How do you grip a surface where greasy side chains lie right beside charged ones? That was the problem posed by this site on the SoxXA-binding protein from Gammaproteobacteria. The binder, an antibody Fv, had to cover tryptophans and aliphatic residues while leaving the nearby charges with water or a partner.

The target was: MNRTRGTRLTLLLPCAVLALTMGQAQATTCDATASIDTATKAVSTAKKAGGEWRLIDKSTGSASQPISKLLKVAKKKLKAGESDEACRIAIKVAWAADMGLAQAKSQANAQPTY

The starting binder was: VH: QVQLQESGPGLVKPSETLSLTCTVSGFSIRDFFWHWVRQAPGKGLEWLGVINGTGNTFYNTPFTSRLTISVDTSKNQFSLKLSSVTAADTAVYYCARSDGFPFDHWGQGTLVTVSS VL: EIVLTQSPDFQSVTPKEKVTITCRASQSVGTNLHWYQQKPDQSPKLLIKHASTLESGIPSRFSGSGSGTDFTLTINSLEAEDAATYYCQQSGTGVFTFGQGTKLEIK

A model of the two together, with the target as the first chain:
């Protein structure tokens, strides 16, 4: 999707409106579909190894959730057009899956520290 | 405004335990990942480990037998204990936050010297 | 464990020049490679996340590129305030690692 042309062929509002719309940097670009695909594979691997962490993330309020549920939240955000939030959650989930897998393989009997 | 502040003794004797606390303001400690990173004088950065808001930890391989990271949600703090220290553990210790991979907020760092 | 090797270790540069720093990973990290700036006696500051995304508040003269194993940080017109040590850091697999650092000085 998206934006083809950016400043070159589209939007040309007078002065201020162009600045408001086209002057905002699209600096954060993340491929949400790719990030979710990566997270999906990582979560599957972590679950099979018994390394699925639980996290608290603002997208689900104050309740802890397994990362597989947060992955579903990322997918819903993408479908709703919230690509940046989908990416944030997916990247976080993928990393947590990798940490949980590594913990299960190399730091056996690790447990929460209170 | 978000701030992380390390605190603890600046001098620790060999074979004893180095103990530091990071006090977090501006955010709930429950919502993010919390890291310890150190830097020996004149040297590069070394990641020590992480704790999340539900208490899961993961430690860098050389530290798995000596390092404990813990969280106290009531004080909005997390801490580090590193046992059996030697002069090689002399470093500036930083606490840091992440919500994805990069460390987007860092404490100011505190120098800990291991010396007789 | 993924080893990150930066190049060069040290560079003395003239203001306004373009500076390129490279980071090579011992195995693929995808785009999970981040860049930090550390000035003397300060904590590190995030510059670039996910290989190429500029962190908010960082001047546009900084840019990053790469994927897989080969990454580049570019400073397009060096300013005196950019004298610092630069580190790459990977988050592609469980254990985080940093490159050894690249120190930039101004002539």
């Amino acid at each position: 999707m998206n934006r083809t042309r950016g400043t070159r062929l589209t939007l040309l509002l007078p002065c201020a409106v162009l600045a408001l719309t086209m002057g905002q940097a699209q600096a954060t670009t993340c491929d949400a579909t790719a990030s979710i695909d990566t997270a999906t594979k990582a979560v599957s691997t972590a679950k099979k190894a018994g390394g699925e962490w639980r996290l608290i993330d603002k997208s689900t309020g104050s309740a802890s959730q397994p990362i597989s549920k947060l992955l579903k939240v990322a997918k819903k955000k993408l479908k709703a057009g919230e690509s940046d939030e989908a990416c944030r959650i997916a990247i976080k989930v993928a990393w947590a899956a990798d940490m949980g897998l590594a913990q299960a393989k190399s730091q056996a009997n690790a447990q929460p520290t209170y | 405004q978000v701030q992380l502040q390390e605190s603890g003794p600046g001098l620790v004797k060999p074979s004893e335990t180095l103990s530091l606390t990071c006090t977090v303001s501006g955010f709930s400690i429950r919502d993010f990942f919390w890291h310890w990173v150190r830097q020996a004088p004149g040297k590069g950065l070394e990641w020590l480990g992480v704790i999340n808001g539900t208490g899961n930890t993961f430690y860098n391989t050389p530290f798995t037998s000596r390092l404990t990271i813990s969280v106290d949600t009531s004080k909005n703090q997390f801490s580090l204990k590193l046992s059996s220290v030697t002069a090689a553990d002399t470093a500036v210790y930083y606490c840091a936050r992440s919500d994805g991979f990069p460390f987007d907020h860092w404490g100011q760092g505190t120098l800990v010297t291991v010396s007789s | 464990e993924i080893v990150l090797t930066q190049s060069p270790d040290f560079q003395s540069v003239t203001p306004k020049e373009k500076v390129t720093i490279t980071c090579r990973a011992s195995q693929s990290v995808g785009t999970n490679l981040h860049w930090y700036q550390q000035k003397p006696d300060q904590s590190p500051k995030l510059l670039i996340k996910h290989a190429s995304t500029l962190e908010s508040g960082i001047p546009s003269r900084f840019s990053g590129s790469g994927s897989g194993t080969d990454f580049t940080l570019t400073i397009n017109s060096l300013e005196a305030e950019d004298a610092a040590t630069y580190y790459c850091q990977q988050s592609g697999t469980g254990v985080f690692t940093f490159g050894q650092g690249t120190k930039l000085e101004i002539k």

Every structure and outcome here was computed, and none was confirmed by experiment. I'll mark the binder's heavy and light chains H: and L: and leave target residues bare, numbering each chain sequentially. Each variant was built on the best design so far, the incumbent, and only an improvement was carried forward.

We began with H:H35I, in CDR-H1, where the histidine lay against W95. Introducing it gave essentially no shift in predicted binding. Isoleucine made no lasting contact, while H:V50 picked up M99, so the histidine's contribution was probably small or easily offset.

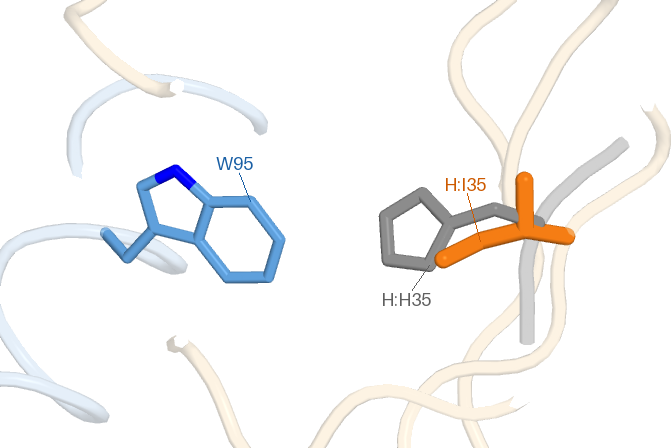
H:H35I beside W95, with the old side chain gray, the new one orange and the target blue. In every panel, a dashed line is a polar contact in that particular model; the text follows the consensus of the predictions, so the two can differ.

Next came H:T54F in CDR-H2, where threonine hydrogen-bonded to the R54 backbone and touched I56. The change sharply decreased predicted affinity. No reliable pose emerged, so we can only suspect that the ring was too bulky.

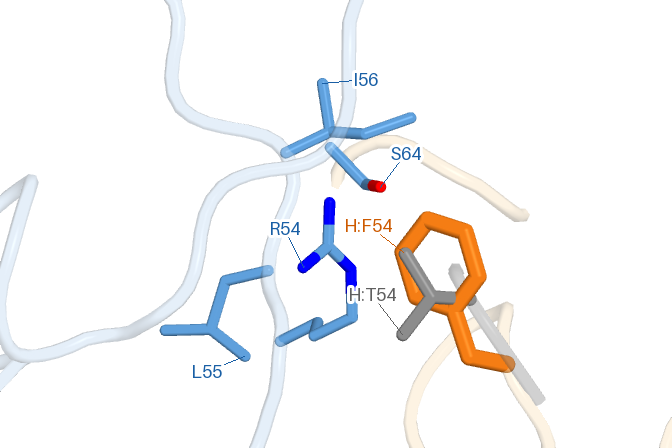
H:T54F with R54, L55, I56 and S64.

One variant combined H:F33Y in CDR-H1 with H:G55Y and H:T57Q in CDR-H2. The phenylalanine nestled among W53, L55, K92 and W95, the glycine grazed P112, and the threonine's backbone hydrogen-bonded to Q103. The modelled hold was far weaker. The binder could not be placed with confidence, and this variant alone could not single out a culprit.

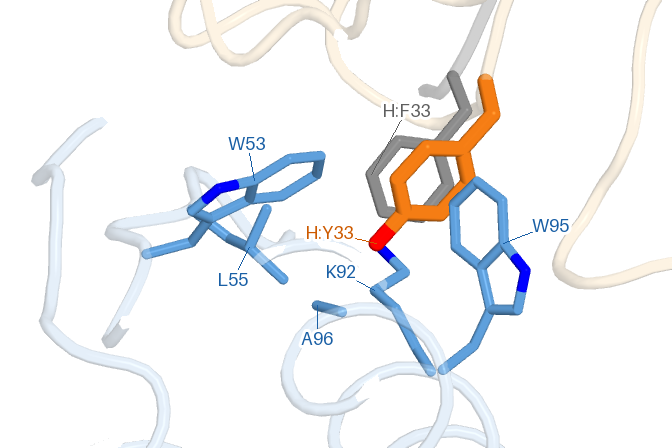
H:F33Y among W53, L55, K92, W95 and A96.

Then came H:D31G, H:D99G and L:G94Y. In CDR-H1, the H:D31 backbone hydrogen-bonded to K92; in CDR-H3, H:D99 formed salt bridges with R88 and K92, though close to the like-charged D57; in CDR-L3, L:G94 brushed M99 and A102. Predicted binding deteriorated against the incumbent. The binder sat differently, with both new glycines largely disengaged and the tyrosine against L55 and K92, its backbone bonded to W95. Losing the salt bridges may have contributed.

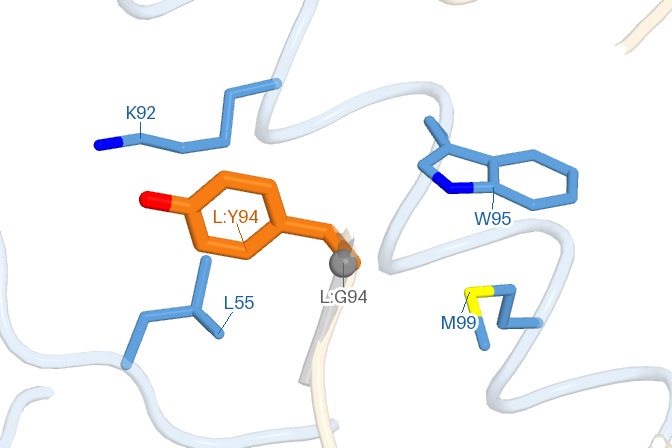
L:G94Y with L55, K92, W95 and M99, the old binder laid onto the new pose.

What about H:F33Y alone, amid W53, L55, K92 and W95? That one added hydroxyl brought a steep decline in predicted binding, with no trustworthy pose. It was enough to account for the earlier triple's result, and the likely reading was a snug pocket with no room or partner for a hydroxyl.

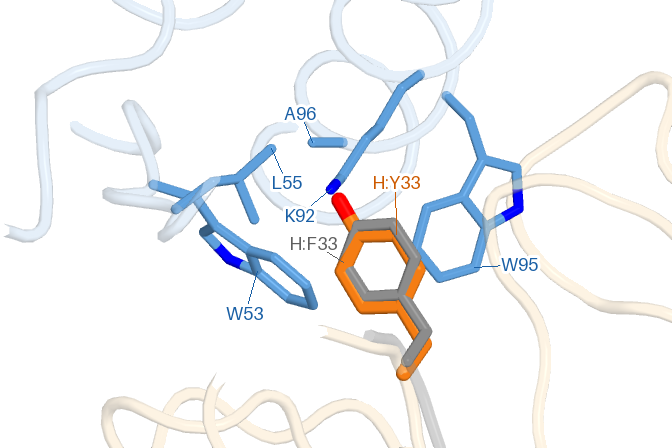
The single mutation H:F33Y with W53, L55, K92, W95 and A96.

H:N56V replaced a CDR-H2 asparagine that rested on W53. The change decreased computed affinity. Valine still met W53, so the contacts did not explain the loss.

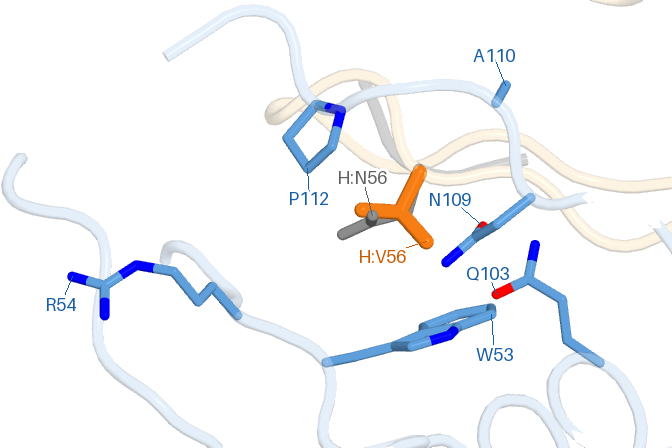
H:N56V with target residues including W53, R54 and Q103.

H:T54V returned to the threonine that bonded to the R54 backbone and touched I56. In this variant, the predicted hold was about unchanged. Valine gave up the hydrogen bond but lay against R54 and I56. Taken with the phenylalanine result, this suggested that compact shape mattered more than the hydroxyl.

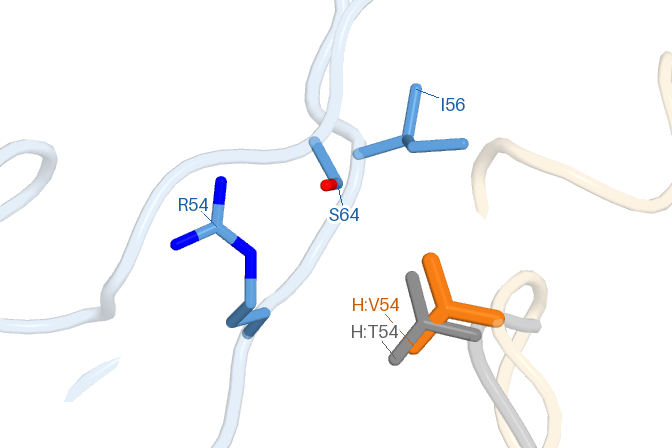
H:T54V with R54, I56 and S64.

In CDR-H3, H:F101K replaced a ring that leaned on I91 and W95. Predicted binding improved, and this variant became the incumbent. Lysine kept both partners. Remember that its charge sits at the end of four methylenes, and that flexible stalk may have fitted better than a rigid ring.

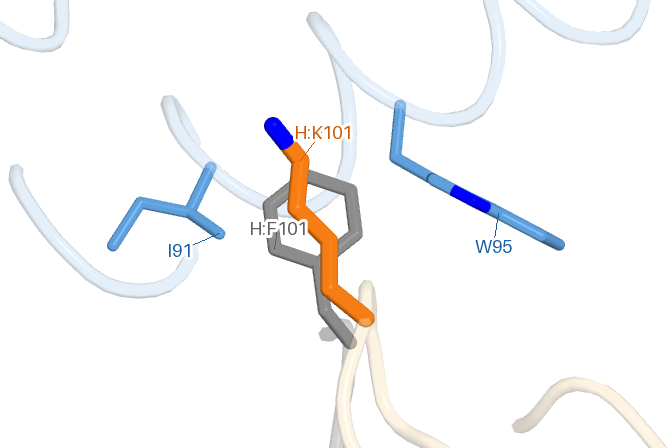
H:F101K beside I91 and W95.

H:R30F in CDR-H1 arrived with L:S91I and L:G94V in CDR-L3. The arginine lay on I56, the serine skimmed W95, and the glycine skimmed M99 and A102. Introducing all three gave a decline in predicted binding. Phenylalanine kept I56, isoleucine found no steady partner, and valine met D98, M99 and A102. Meanwhile H:D99 left D57 but lost its salt bridge to R88, which perhaps outweighed the added packing.

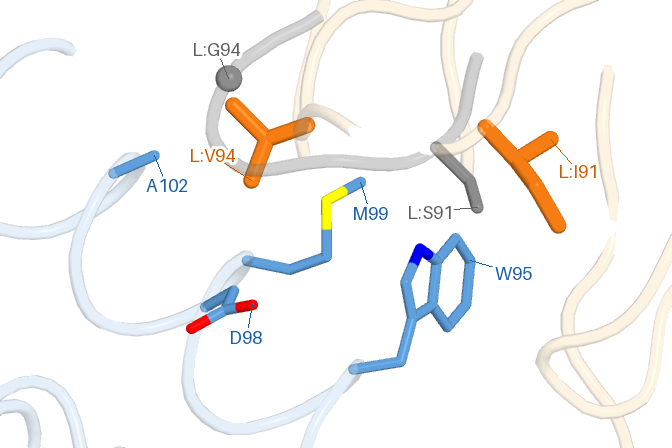
L:G94V and L:S91I with W95, D98, M99 and A102.

Another combination was H:R30Y, H:D31Y and H:N52I. The arginine touched I56, the aspartate's backbone bonded to K92, and the asparagine, in CDR-H2, lay against W53 and L55. Together the changes decreased modelled affinity. Those contacts all survived, H:Y31 added I56, D57 and K58, and L:F96 reached M99, but H:F33 lost W53. Disturbing that central ring may have cost more than the additions returned, though no single mutation could be blamed.

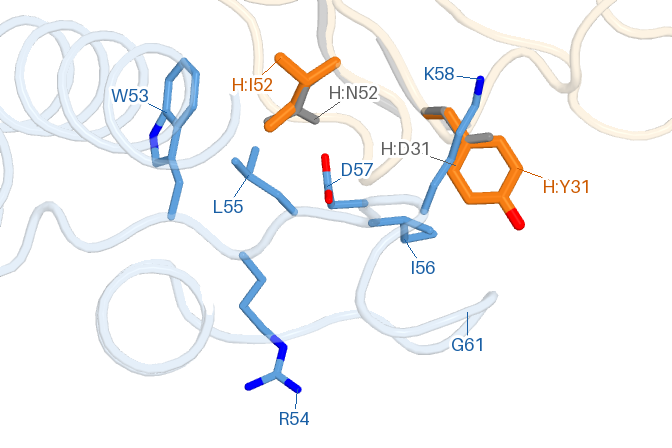
H:D31Y and H:N52I with target residues W53 through K58 and G61.

H:N52L changed only that asparagine beside W53 and L55. Here the predicted hold was far weaker. Leucine kept both contacts, but its neighbours suffered: H:F33 lost W53, H:T54 its bond to R54, and H:F58 its contact with Q107. Both variants with a bulkier, nonpolar residue here had parted H:F33 from W53, suggesting that the small amide helped its neighbours settle.

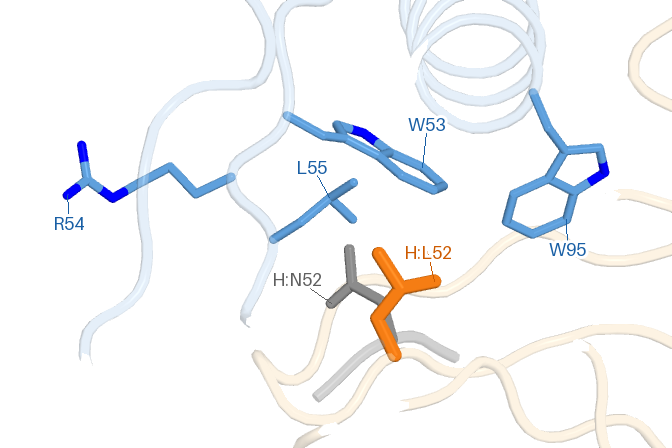
H:N52L with W53, R54, L55 and W95.

Over in CDR-L3, L:F96M replaced another ring resting on W95. Computed binding improved over the incumbent, and the methionine was carried forward. It touched the same tryptophan, so the contacts offered no clear explanation, though a slimmer side chain may have eased crowding.

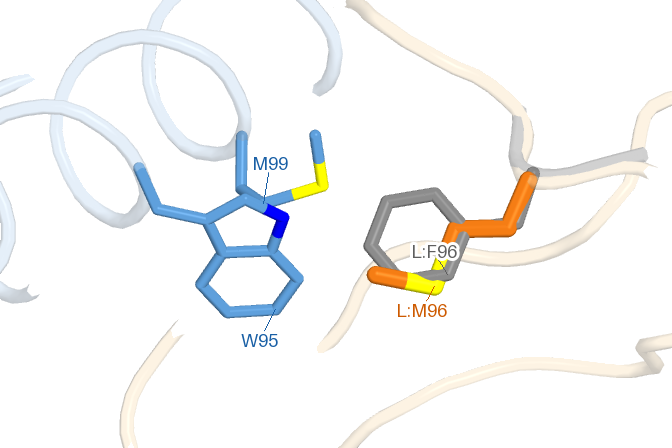
L:F96M with W95 and M99.

Then came H:N56I, L:S52M and L:M96P. The asparagine lay on W53, the serine in CDR-L2 had no regular contact, and the methionine lay on W95. Introducing them gave an improvement in predicted binding, and all three entered the incumbent. In a shifted pose, isoleucine spanned W53 and R54, the new methionine grazed A25, Q26 and A27, and proline just reached M99. H:N52 traded W53 for a hydrogen bond to the R54 backbone, while H:F58 settled against W53 and H:D99 against R88. The gain may have come from this general reseating, with no one mutation isolated.

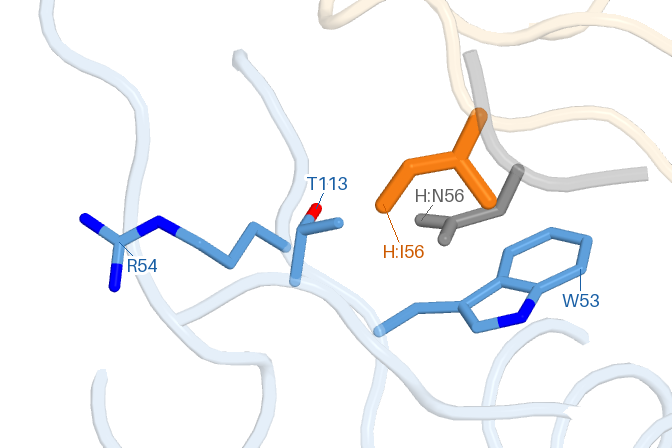
H:N56I with W53, R54 and T113.

H:G53A and H:I56V in CDR-H2 were joined by L:G92K in CDR-L3. The heavy-chain glycine brushed the target's I56, the isoleucine covered W53 and R54, and the light-chain glycine brushed D98. These changes greatly decreased predicted affinity. Alanine and lysine made only the same glancing contacts, and valine lost R54. H:V50 slid from W95 to M99, which H:F33 also reached, and H:D99 drew away from D57 and stopped packing against R88. Valine at H:56 had now featured in two losses, although replacing either glycine could also have strained a loop.

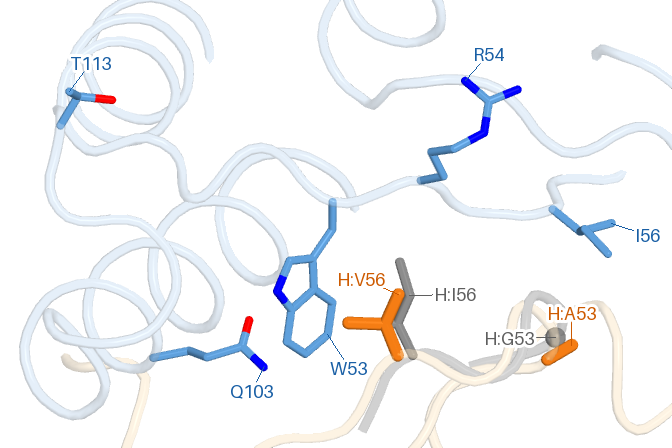
H:I56V and H:G53A with the target's W53, R54, I56, Q103 and T113.

H:F33N replaced the ring now surrounded by W53, L55, K92, W95 and A96. In this variant, the modelled hold was much weaker. Asparagine kept only W95, although H:D99 gained packing against K92. Presumably the small polar group left the pocket underfilled and, like tyrosine, put polarity where it was unwelcome.

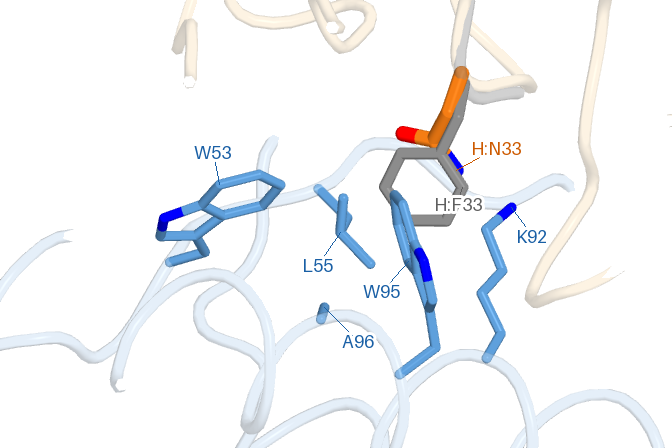
H:F33N among W53, L55, K92, W95 and A96.

H:F58S removed a CDR-H2 ring that spanned W53, M99, A102 and Q103. Predicted binding deteriorated against the incumbent. The pose shifted and H:W47 met M99, but serine retained only W53. It was probably too short to bridge the target's loop and helix.

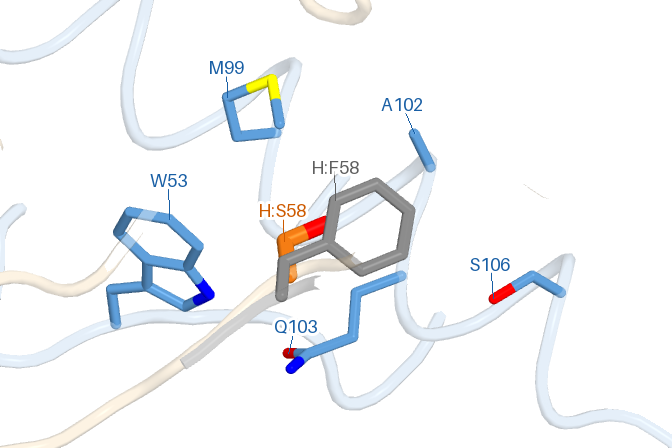
H:F58S with W53, M99, A102, Q103 and S106.

H:K101I exchanged the lysine lying on I91 and W95. Introducing it gave no real shift in predicted binding, so lysine stayed. Isoleucine touched the same pair, suggesting that the earlier gain owed more to replacing the ring with an aliphatic chain than to adding a charge.

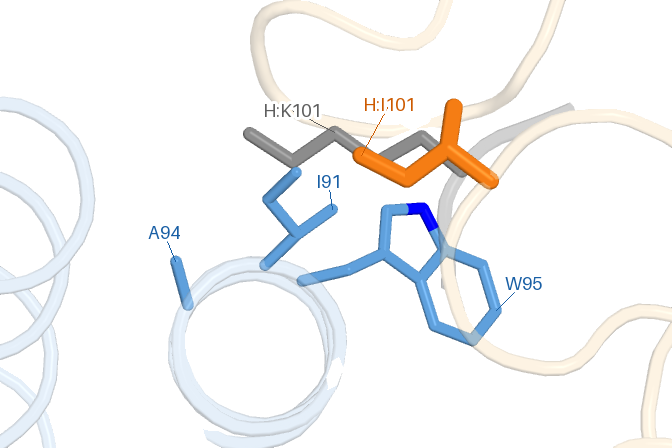
H:K101I with I91, A94 and W95.

The best design therefore differed from the start by H:N56I, H:F101K, L:S52M and L:F96P, and it was predicted to bind far better, with a confidently modelled interface. Its sequence was: VH: QVQLQESGPGLVKPSETLSLTCTVSGFSIRDFFWHWVRQAPGKGLEWLGVINGTGITFYNTPFTSRLTISVDTSKNQFSLKLSSVTAADTAVYYCARSDGKPFDHWGQGTLVTVSS VL: EIVLTQSPDFQSVTPKEKVTITCRASQSVGTNLHWYQQKPDQSPKLLIKHAMTLESGIPSRFSGSGSGTDFTLTINSLEAEDAATYYCQQSGTGVPTFGQGTKLEIK

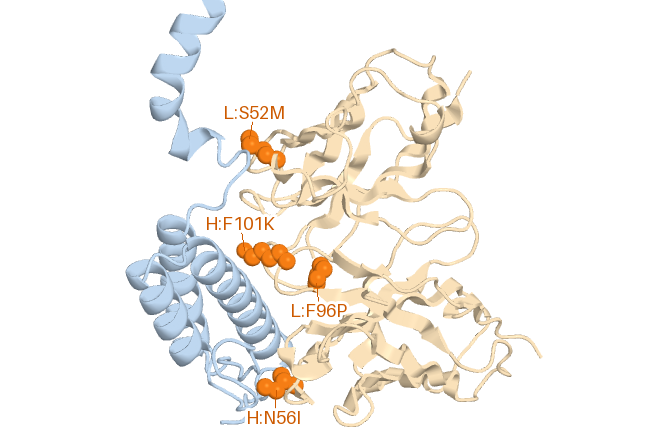
The final complex, with the target pale blue, the binder pale orange and the side chains that differ from the start as orange spheres.

So what did this target want? The predictions favored an interface carried by the heavy chain, with phenylalanine at H:33 among W53, L55 and W95, and another at H:58 reaching from W53 to the helix. They favored asparagine at H:52, a compact threonine or valine at H:54, and nonaromatic side chains at H:101 and L:96, where rings had originally met W95. On the weaker evidence of combined mutations, they also favored isoleucine at H:56 and an aspartate at H:99 paired with R88 and K92.

They argued against polar groups at H:33, leucine at H:52, a ring at H:54, valine at H:56 and shrinking H:58 to serine. And in these models, extra contacts at the rim did not pay when the central packing or the salt bridges gave way.